A nanobody against an Importin-11-like protein

The surface covered by this nanobody was a largely helical face of a chordate Importin-11-like protein, whose sequence here may represent a single domain. It offered charged and polar side chains for hydrogen bonding, alongside aliphatic and aromatic ones for nonpolar packing. All structures and binding outcomes described here were computed predictions, with no experimental measurements behind them.

Target sequence: MDFATASSVVLETLTKATSQDQTILKPAEQQLKQWETQPGFYSILVTIFSNHAISLNVRWLAVLYFKNGVDRYWRRTAPNMMIKESPGLIRRRAVTISEI

Starting nanobody: QVQLQESGGGLVQAGGSLTLSCAVSGLTISTYFMGWFRQAPGKEREFVAAIAGITGGTYYTDSVKGRFTISRDNAKNTVFLQMNSLKPEDTAVYYCAALQGVSLFNPFSPSLADYWGQGTQVTVSS

Predicted starting complex, target first:
């Protein structure tokens, strides 16, 4: 499975999560919550909110999931770090800097 | 009560075309990923094509790209698979499926489907 397919699937689900219809909105929110711990999810969110061809409300929601996911899952595991947490290699660099 | 009913299967010569239809009741297709899967004798059920409910994004397995087209009519709550340039290896039972959620790792795995149709046989003779 490739990144382009995963990005398209996340875009669909974020778009559903902007719906005013609770029968569409609620399952989409549940799906996004399940993806919050998946390794590639945050890279996909960055791709979406950086793409100006995507509607502003979907891009804004991608920003919110990115920020809230980092706050919820990364700060809790390393509360003494002085630099924002992010998955993968960026986390290791941030930890090294914060040890000053 | 959710029902997915496939139709349009049959026998066709290699190079020919068929259109499969999936009439859906009990759910609204625009809120699901709707997909076509197929199972050849002695093989596992495999993903063929899907269409995203809101954005209309389409997805295809590599072996059918450029030959098959998934589409839908939301007003009729019906999904279609246009199959062109058919090959003997396309011979299978074709299933319509509805997926409310998917994974990022393997988004259209058969194990993720919430509902299945009964299947329609497609046979491509050489």
């Amino acid at each position: 499975m490739d990144f382009a397919t995963a990005s398209s699937v996340v875009l669909e689900t974020l778009t559903k999560a902007t719906s005013q219809d609770q029968t569409i909105l609620k399952p989409a929110e549940q799906q996004l919550k399940q993806w919050e711990t998946q390794p590639g999810f945050y890279s996909i969110l960055v791709t979406i909110f950086s793409n100006h061809a995507i509607s502003l409300n979907v891009r804004w929601l991608a920003v919110l999931y990115f920020k809230n996911g980092v706050d919820r899952y990364w700060r809790r595991t390393a509360p003494n770090m002085m630099i924002k947490e992010s998955p993968g290699l960026i986390r290791r660099r941030a930890v090294t800097i914060s040890e000053i | 009560q959710v029902q997915l009913q496939e139709s349009g299967g049959g026998l066709v010569q290699a190079g020919g075309s068929l259109t499969l239809s999936c009439a859906v009741s009990g759910l609204t297709i625009s809120t699901y990923f709707m997909g076509w899967f197929r199972q050849a004798p002695g093989k596992e059920r495999e993903f063929v094509a899907a269409i995203a409910g809101i954005t209309g994004g389409t997805y295809y397995t590599d072996s059918v790209k450029g030959r098959f087209t998934i589409s839908r009519d939301n007003a009729k709550n019906t999904v279609f698979l246009q199959m062109n340039s058919l090959k003997p290896e396309d011979t299978a039972v074709y299933y319509c499926a509805a997926l409310q959620g998917v994974s990022l790792f393997n988004p259209f795995s058969p194990s993720l489907a919430d509902y299945w149709g009964q299947g329609t046989q497609v046979t491509v003779s050489s």

Residues are numbered sequentially along each chain, not by an antibody scheme. At the start, the binder's CDR1 loop lay against target Val9, Glu12, Lys16 and Ile24. CDR2 gathered around target Glu12 and its helix, while CDR3 reached Met1, Pro27, Gln31, Trp35 and Phe41. Each variant was made from the best design so far, called the reference, and its substitutions were carried forward only if it was predicted to bind better.

With tyrosine in place of Phe33 in CDR1 and aspartate in place of Leu104 in CDR3, the predicted interaction suffered badly. Tyr33 kept the contact with target Glu12 but lost Val9. Leu104 had rested against target Trp35 and Phe41, whereas aspartate only grazed Met1, Trp35 and Gln38. A carboxylate probably suited that aromatic patch poorly, although neither substitution was tested alone.

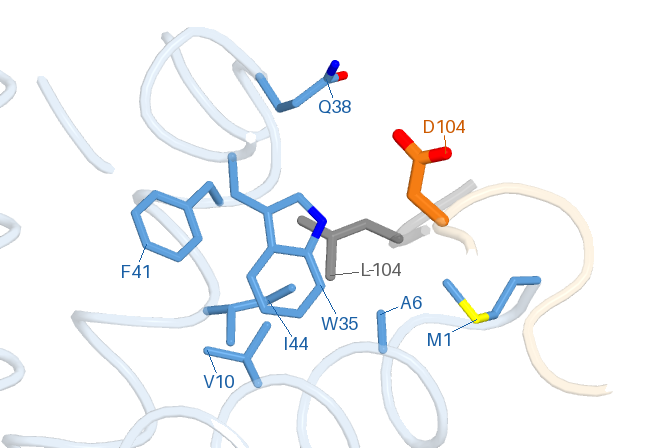
Aspartate in place of binder Leu104 near target Trp35, Gln38 and Phe41, with the old side chain gray, the new one orange and target residues blue. The close-ups each come from a single predicted structure, whose polar contacts are dashed; the text follows the consensus of the predictions, so the two can differ.

Glycine in place of Val102 with valine in place of Ser103, both in CDR3, was likely a large setback. Gly102 kept the backbone hydrogen bonds to target Gln31 and Trp35 but had no side chain to lay against the tryptophan, which position 103 only brushed before and after. Binder Gln100 also lost its packing against target Pro27, and new contacts with target Met1, Asp2 and Gln38 evidently did not compensate.

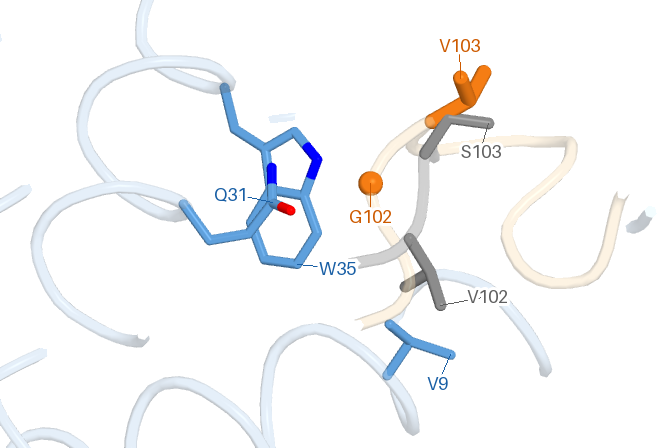
Glycine and valine in place of binder Val102 and Ser103, near target Val9, Gln31 and Trp35.

The computed verdict on serine in place of Gln100 with aspartate in place of Phe108 was greatly reduced binding. In the reference, these CDR3 residues had leaned on target Pro27 and skimmed Val9, respectively. The variant could not be placed reliably on the target, so no new contacts were available to explain the loss.

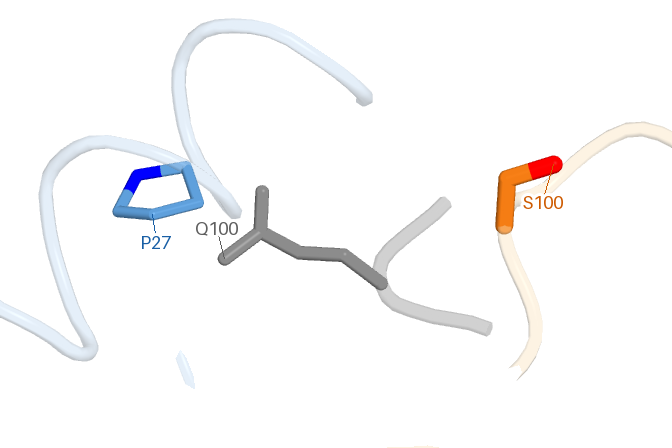
Serine in place of binder Gln100 near target Pro27, with the variant laid onto the reference pose.

The sequence containing only glycine in place of Val102 was predicted to bind far more loosely. Valine had supplied packing against target Trp35 and backbone hydrogen bonds to Gln31 and Trp35, and without it no dependable binding arrangement emerged. Glycine both removes nonpolar surface and frees the backbone, either of which could explain why both variants carrying it fared poorly.

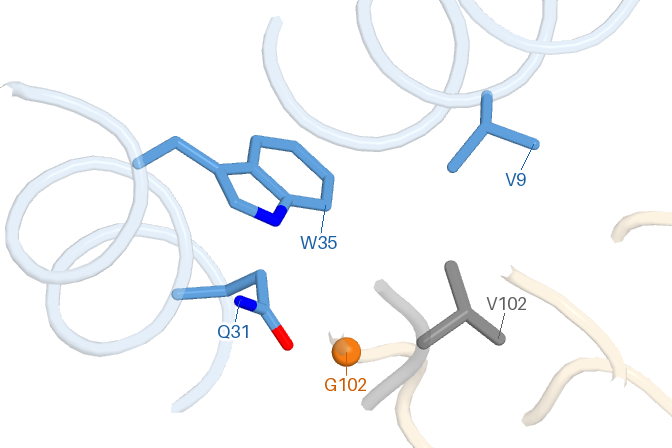
Glycine in place of binder Val102, near target Val9, Gln31 and Trp35.

With phenylalanine in place of Ile54 in CDR2, the modelled interaction benefited. The backbone hydrogen bond to target Glu12 remained, as did packing against Thr15 and Lys16, while the residue traded its packing against Glu12 for contact with Ile24. The longer aromatic side chain apparently found a better nonpolar partner there. This variant became the reference.

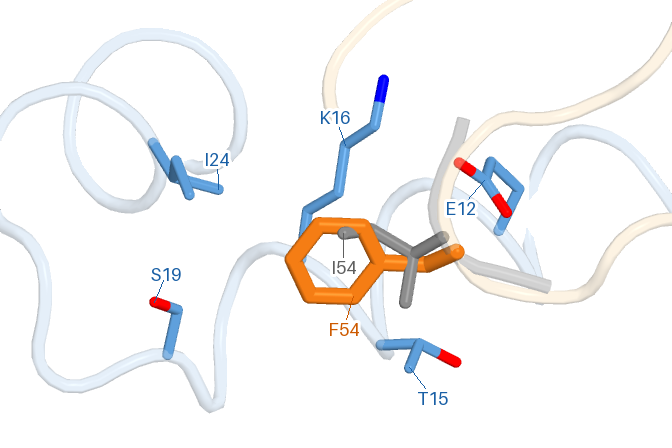
Phenylalanine in place of binder Ile54, near target Glu12, Thr15, Lys16 and Ile24.

Leucine in place of Phe105 in CDR3 was likely a wash. Phenylalanine had only grazed target Met1, and leucine settled more fully against it. A chain terminus is often mobile, which may be why closer contact there brought no clear advantage. The reference kept Phe105.

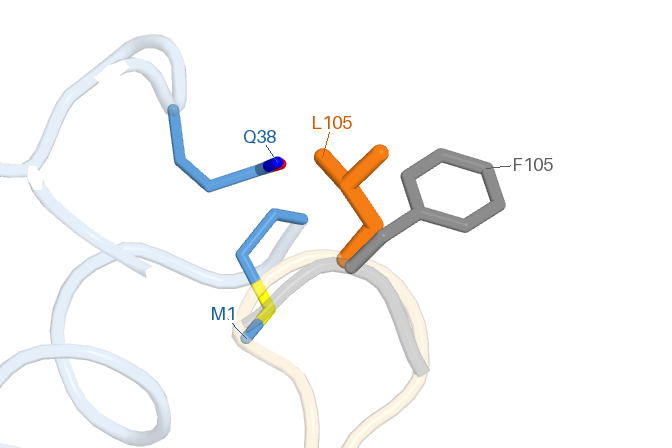
Leucine in place of binder Phe105, near target Met1 and Gln38.

For serine in place of Thr55 with phenylalanine in place of Tyr59, both in CDR2, the predicted verdict was much weaker binding. Serine preserved the hydrogen bonds to target Glu12 but lost threonine's packing against it. Phenylalanine still lay along target Thr5, Ser8 and Val9 but could not hydrogen bond to Ser8. Only a methyl and a hydroxyl had been removed, and either or both may have mattered.

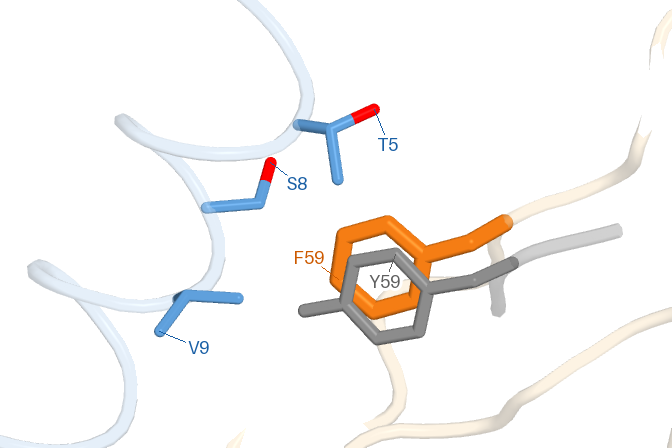
Phenylalanine in place of binder Tyr59, near target Thr5, Ser8 and Val9.

The sequence containing alanine in place of Phe54 was expected to bind more loosely. Alanine retained the backbone hydrogen bond to target Glu12 and the contacts with Thr15 and Lys16, but fell short of Ile24. Neither alanine nor isoleucine packed against that residue, and both trailed phenylalanine, which supported the inference that reaching it was useful.

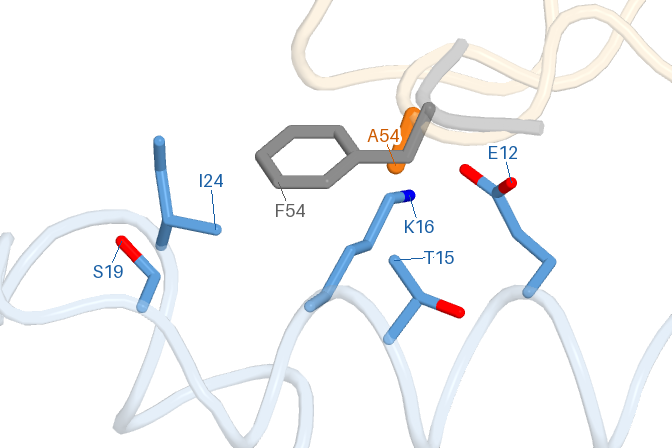
Alanine in place of binder Phe54, near target Glu12, Thr15, Lys16 and Ile24.

With histidine in place of Thr31 in CDR1 and asparagine in place of Thr55 in CDR2, the computed interaction suffered heavily. His31 still met target Ile24 but lost the backbone hydrogen bond to Lys16, whereas Asn55 kept the same kinds of contact with Glu12 as threonine. The bulkier histidine may have shifted the CDR1 backbone, but a cost from asparagine could not be excluded.

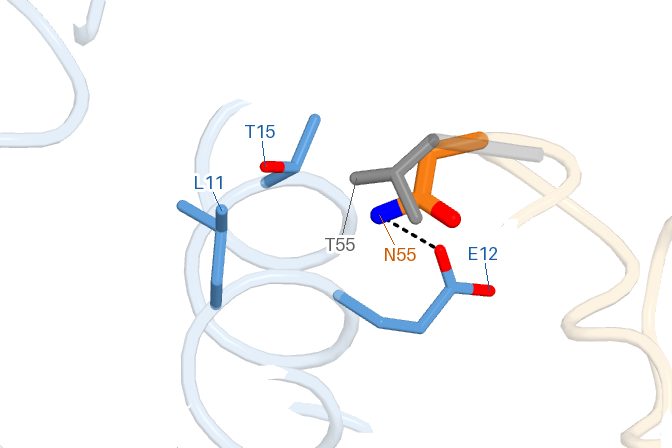
Asparagine in place of binder Thr55, near target Leu11, Glu12 and Thr15.

Serine in place of Thr28 in CDR1 with tyrosine in place of Gly101 in CDR3 was likely an improvement. Position 28 had no lasting contact with the target in either form. Gly101 had scarcely reached target Gln31, but tyrosine spread across Pro27, Gln30 and Gln31 and hydrogen bonded to Gln30. Elsewhere, binder Thr55 gained packing against target Thr15, while binder Gln100 and Pro107 lost theirs against Pro27 and Met1. A ring with a polar tip plausibly suited this patch of proline and glutamines, though its effect was not isolated. Both substitutions entered the reference.

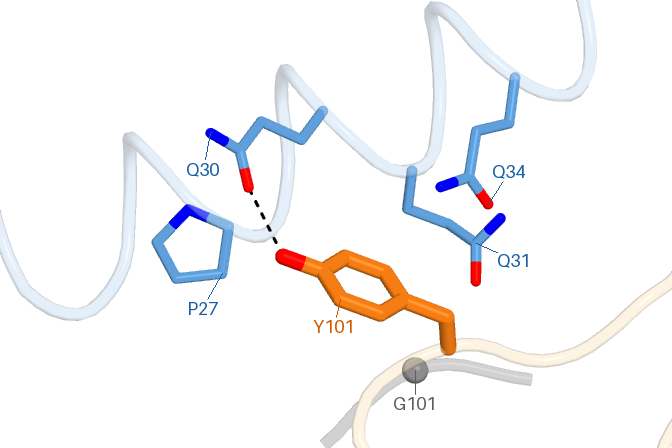
Tyrosine in place of binder Gly101, near target Pro27, Gln30 and Gln31.

The modelled verdict on phenylalanine in place of Leu104 was sharply reduced binding. The ring kept leucine's target partners, Trp35 and Phe41, and added Val10, Gln38 and Ile44. However, binder Val102 lost its backbone hydrogen bond to target Trp35, and binder Tyr101 its packing against Gln30. The larger side chain may have won its extra contacts by displacing the rest of CDR3.

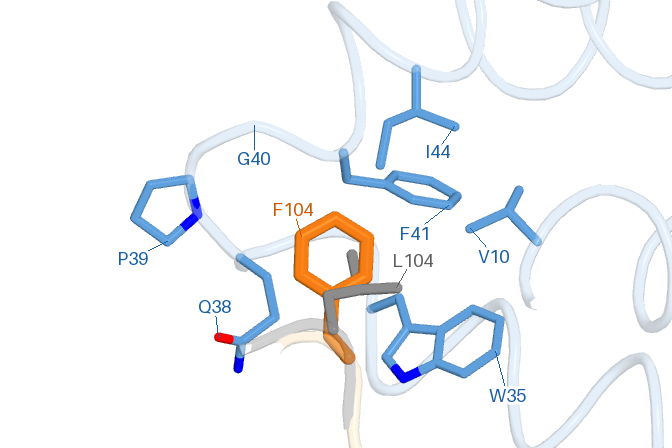
Phenylalanine in place of binder Leu104, near target Val10, Trp35, Gln38, Phe41 and Ile44.

The sequence containing tyrosine in place of Gln100 and asparagine in place of Tyr101 was predicted to bind much more loosely. Tyr100 rested on target Pro27, which glutamine had by then only brushed. Asn101 gave up tyrosine's packing and its hydrogen bond to target Gln30, keeping just a faint touch on Gln31, and binder Val102 no longer packed against target Trp35. A ring one position earlier seemed unable to make up for these losses.

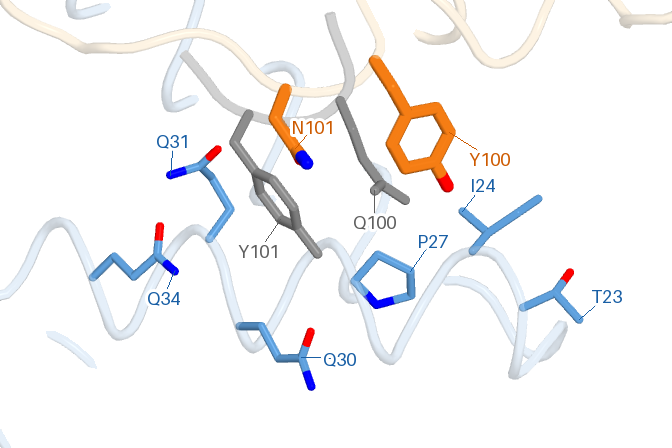
Tyrosine and asparagine in place of binder Gln100 and Tyr101, near target Pro27, Gln30 and Gln31.

With methionine in place of Phe33 and phenylalanine in place of Val102, the predicted interaction suffered severely. Both original residues had touched target Val9, with Phe33 also against Glu12 and Val102 against Trp35. No trustworthy complex was obtained, so crowding at position 102 and loss of the ring at position 33 remained only possible explanations.

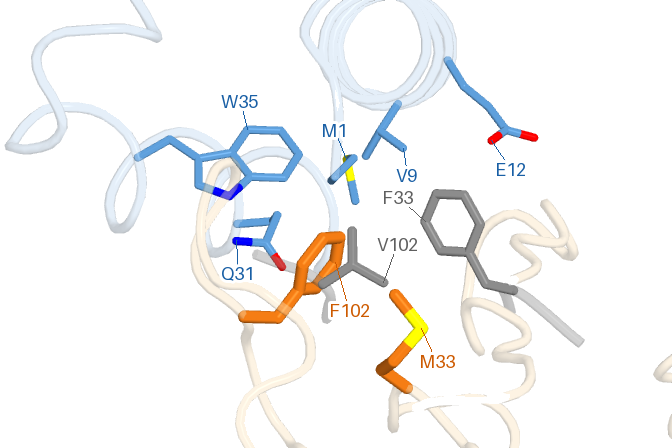
Methionine and phenylalanine in place of binder Phe33 and Val102, near target Val9, Glu12 and Trp35.

Histidine in place of Tyr101 with tryptophan in place of Phe108 likely made little difference. Histidine lost target Gln30 but still lay against Gln31 and hydrogen bonded to the backbone of Pro27. Tryptophan pressed against target Thr5 and Val9, which phenylalanine had only skimmed. Binder Gln100 and Leu104 gained contacts, while Gly53 lost its hydrogen bond to target Glu12 and Val102 its packing against Trp35. Gains and losses may have cancelled, and the reference stood.

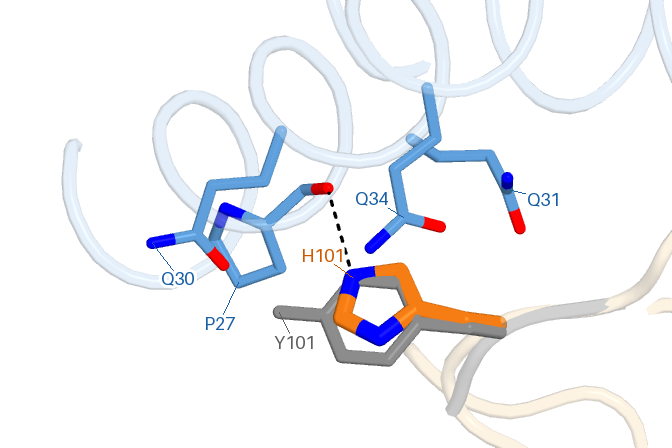
Histidine in place of binder Tyr101, near target Pro27, Gln30 and Gln31.

For arginine in place of Gly53 in CDR2, the computed verdict was far weaker binding. Glycine had sat close enough to target Glu12 for a backbone hydrogen bond, and the variant's position on the target was uncertain. Although arginine can pair with glutamate, there was perhaps too little room for so long a side chain.

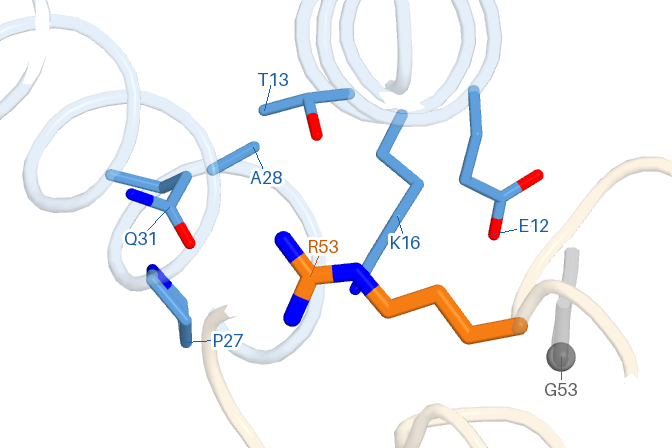
Arginine in place of binder Gly53 near target Glu12, Lys16 and Gln31, with the variant laid onto the reference pose.

The sequence containing asparagine in place of Thr55 and lysine in place of Pro107 was expected to bind far more loosely. Thr55 had hydrogen bonded to target Glu12 and nestled against it and Thr15, while Pro107 in CDR3 had lightly touched Thr5 and Val9. No reliable placement emerged to explain the result. Asparagine at position 55 had again accompanied a large decline, but again with a second substitution.

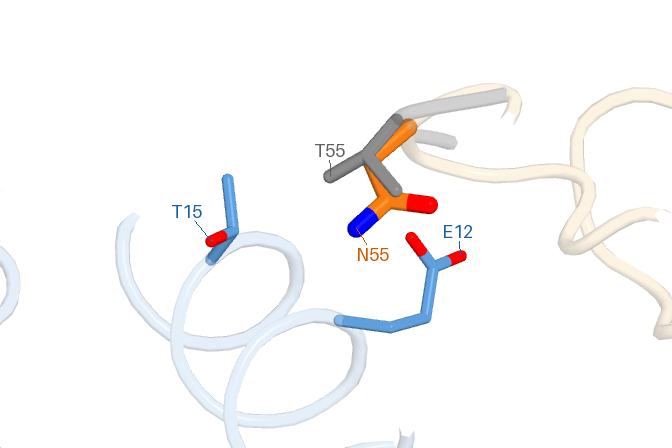
Asparagine in place of binder Thr55 near target Glu12 and Thr15, with the variant laid onto the reference pose.

With serine in place of Gly53 and leucine in place of Tyr101, the modelled interaction suffered. Serine kept the backbone hydrogen bond to target Glu12 and added one through its side chain. Leucine covered target Pro27 and Gln31 but lost both the packing and the hydrogen bond at Gln30, and binder Val102 slipped from target Val9. The missing polar tip was a plausible cause, although serine may have contributed.

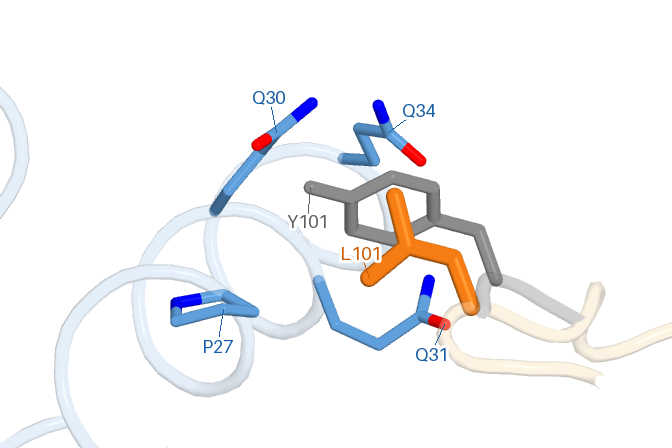
Leucine in place of binder Tyr101, near target Pro27, Gln30 and Gln31.

The best design overall carried serine in place of Thr28, phenylalanine in place of Ile54 and tyrosine in place of Gly101. It was predicted to bind far better than the starting nanobody, and its interface was modelled with confidence.

Final nanobody: QVQLQESGGGLVQAGGSLTLSCAVSGLSISTYFMGWFRQAPGKEREFVAAIAGFTGGTYYTDSVKGRFTISRDNAKNTVFLQMNSLKPEDTAVYYCAALQYVSLFNPFSPSLADYWGQGTQVTVSS

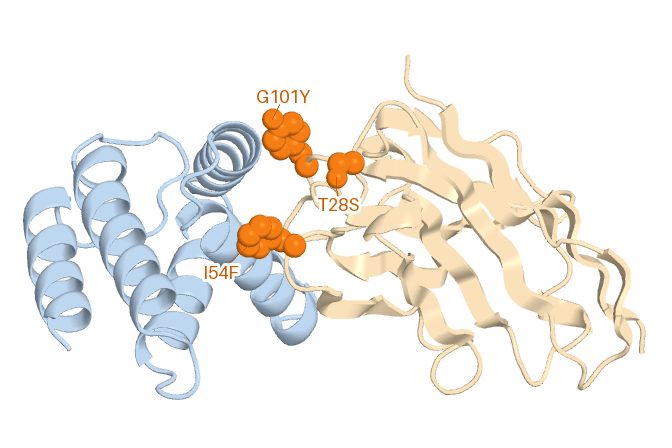
The whole final complex, with the target pale blue, the binder pale orange and the side chains of binder Ser28, Phe54 and Tyr101 as orange spheres.

Along the target helix bearing Glu12, the predictions favored a binder that hydrogen bonded to that glutamate through the backbone of positions 53 to 55. They preferred glycine at 53 and an aromatic side chain at 54 long enough to reach target Ile24. Binder Thr31, Phe33, Thr55 and Tyr59 supplied further packing or hydrogen bonds and seemed worth keeping, though they were only changed in pairs.

In CDR3, the predictions favored a ring able to hydrogen bond at 101, facing target Pro27, Gln30 and Gln31, with tyrosine serving well and histidine comparable when accompanied by Trp108. Against target Trp35 they favored moderately sized aliphatic side chains, valine at 102 and leucine at 104. The clearest things to avoid were arginine at 53, alanine at 54, glycine at 102 and phenylalanine at 104, while paired substitutions also cautioned against new charges at 104, 107 and 108.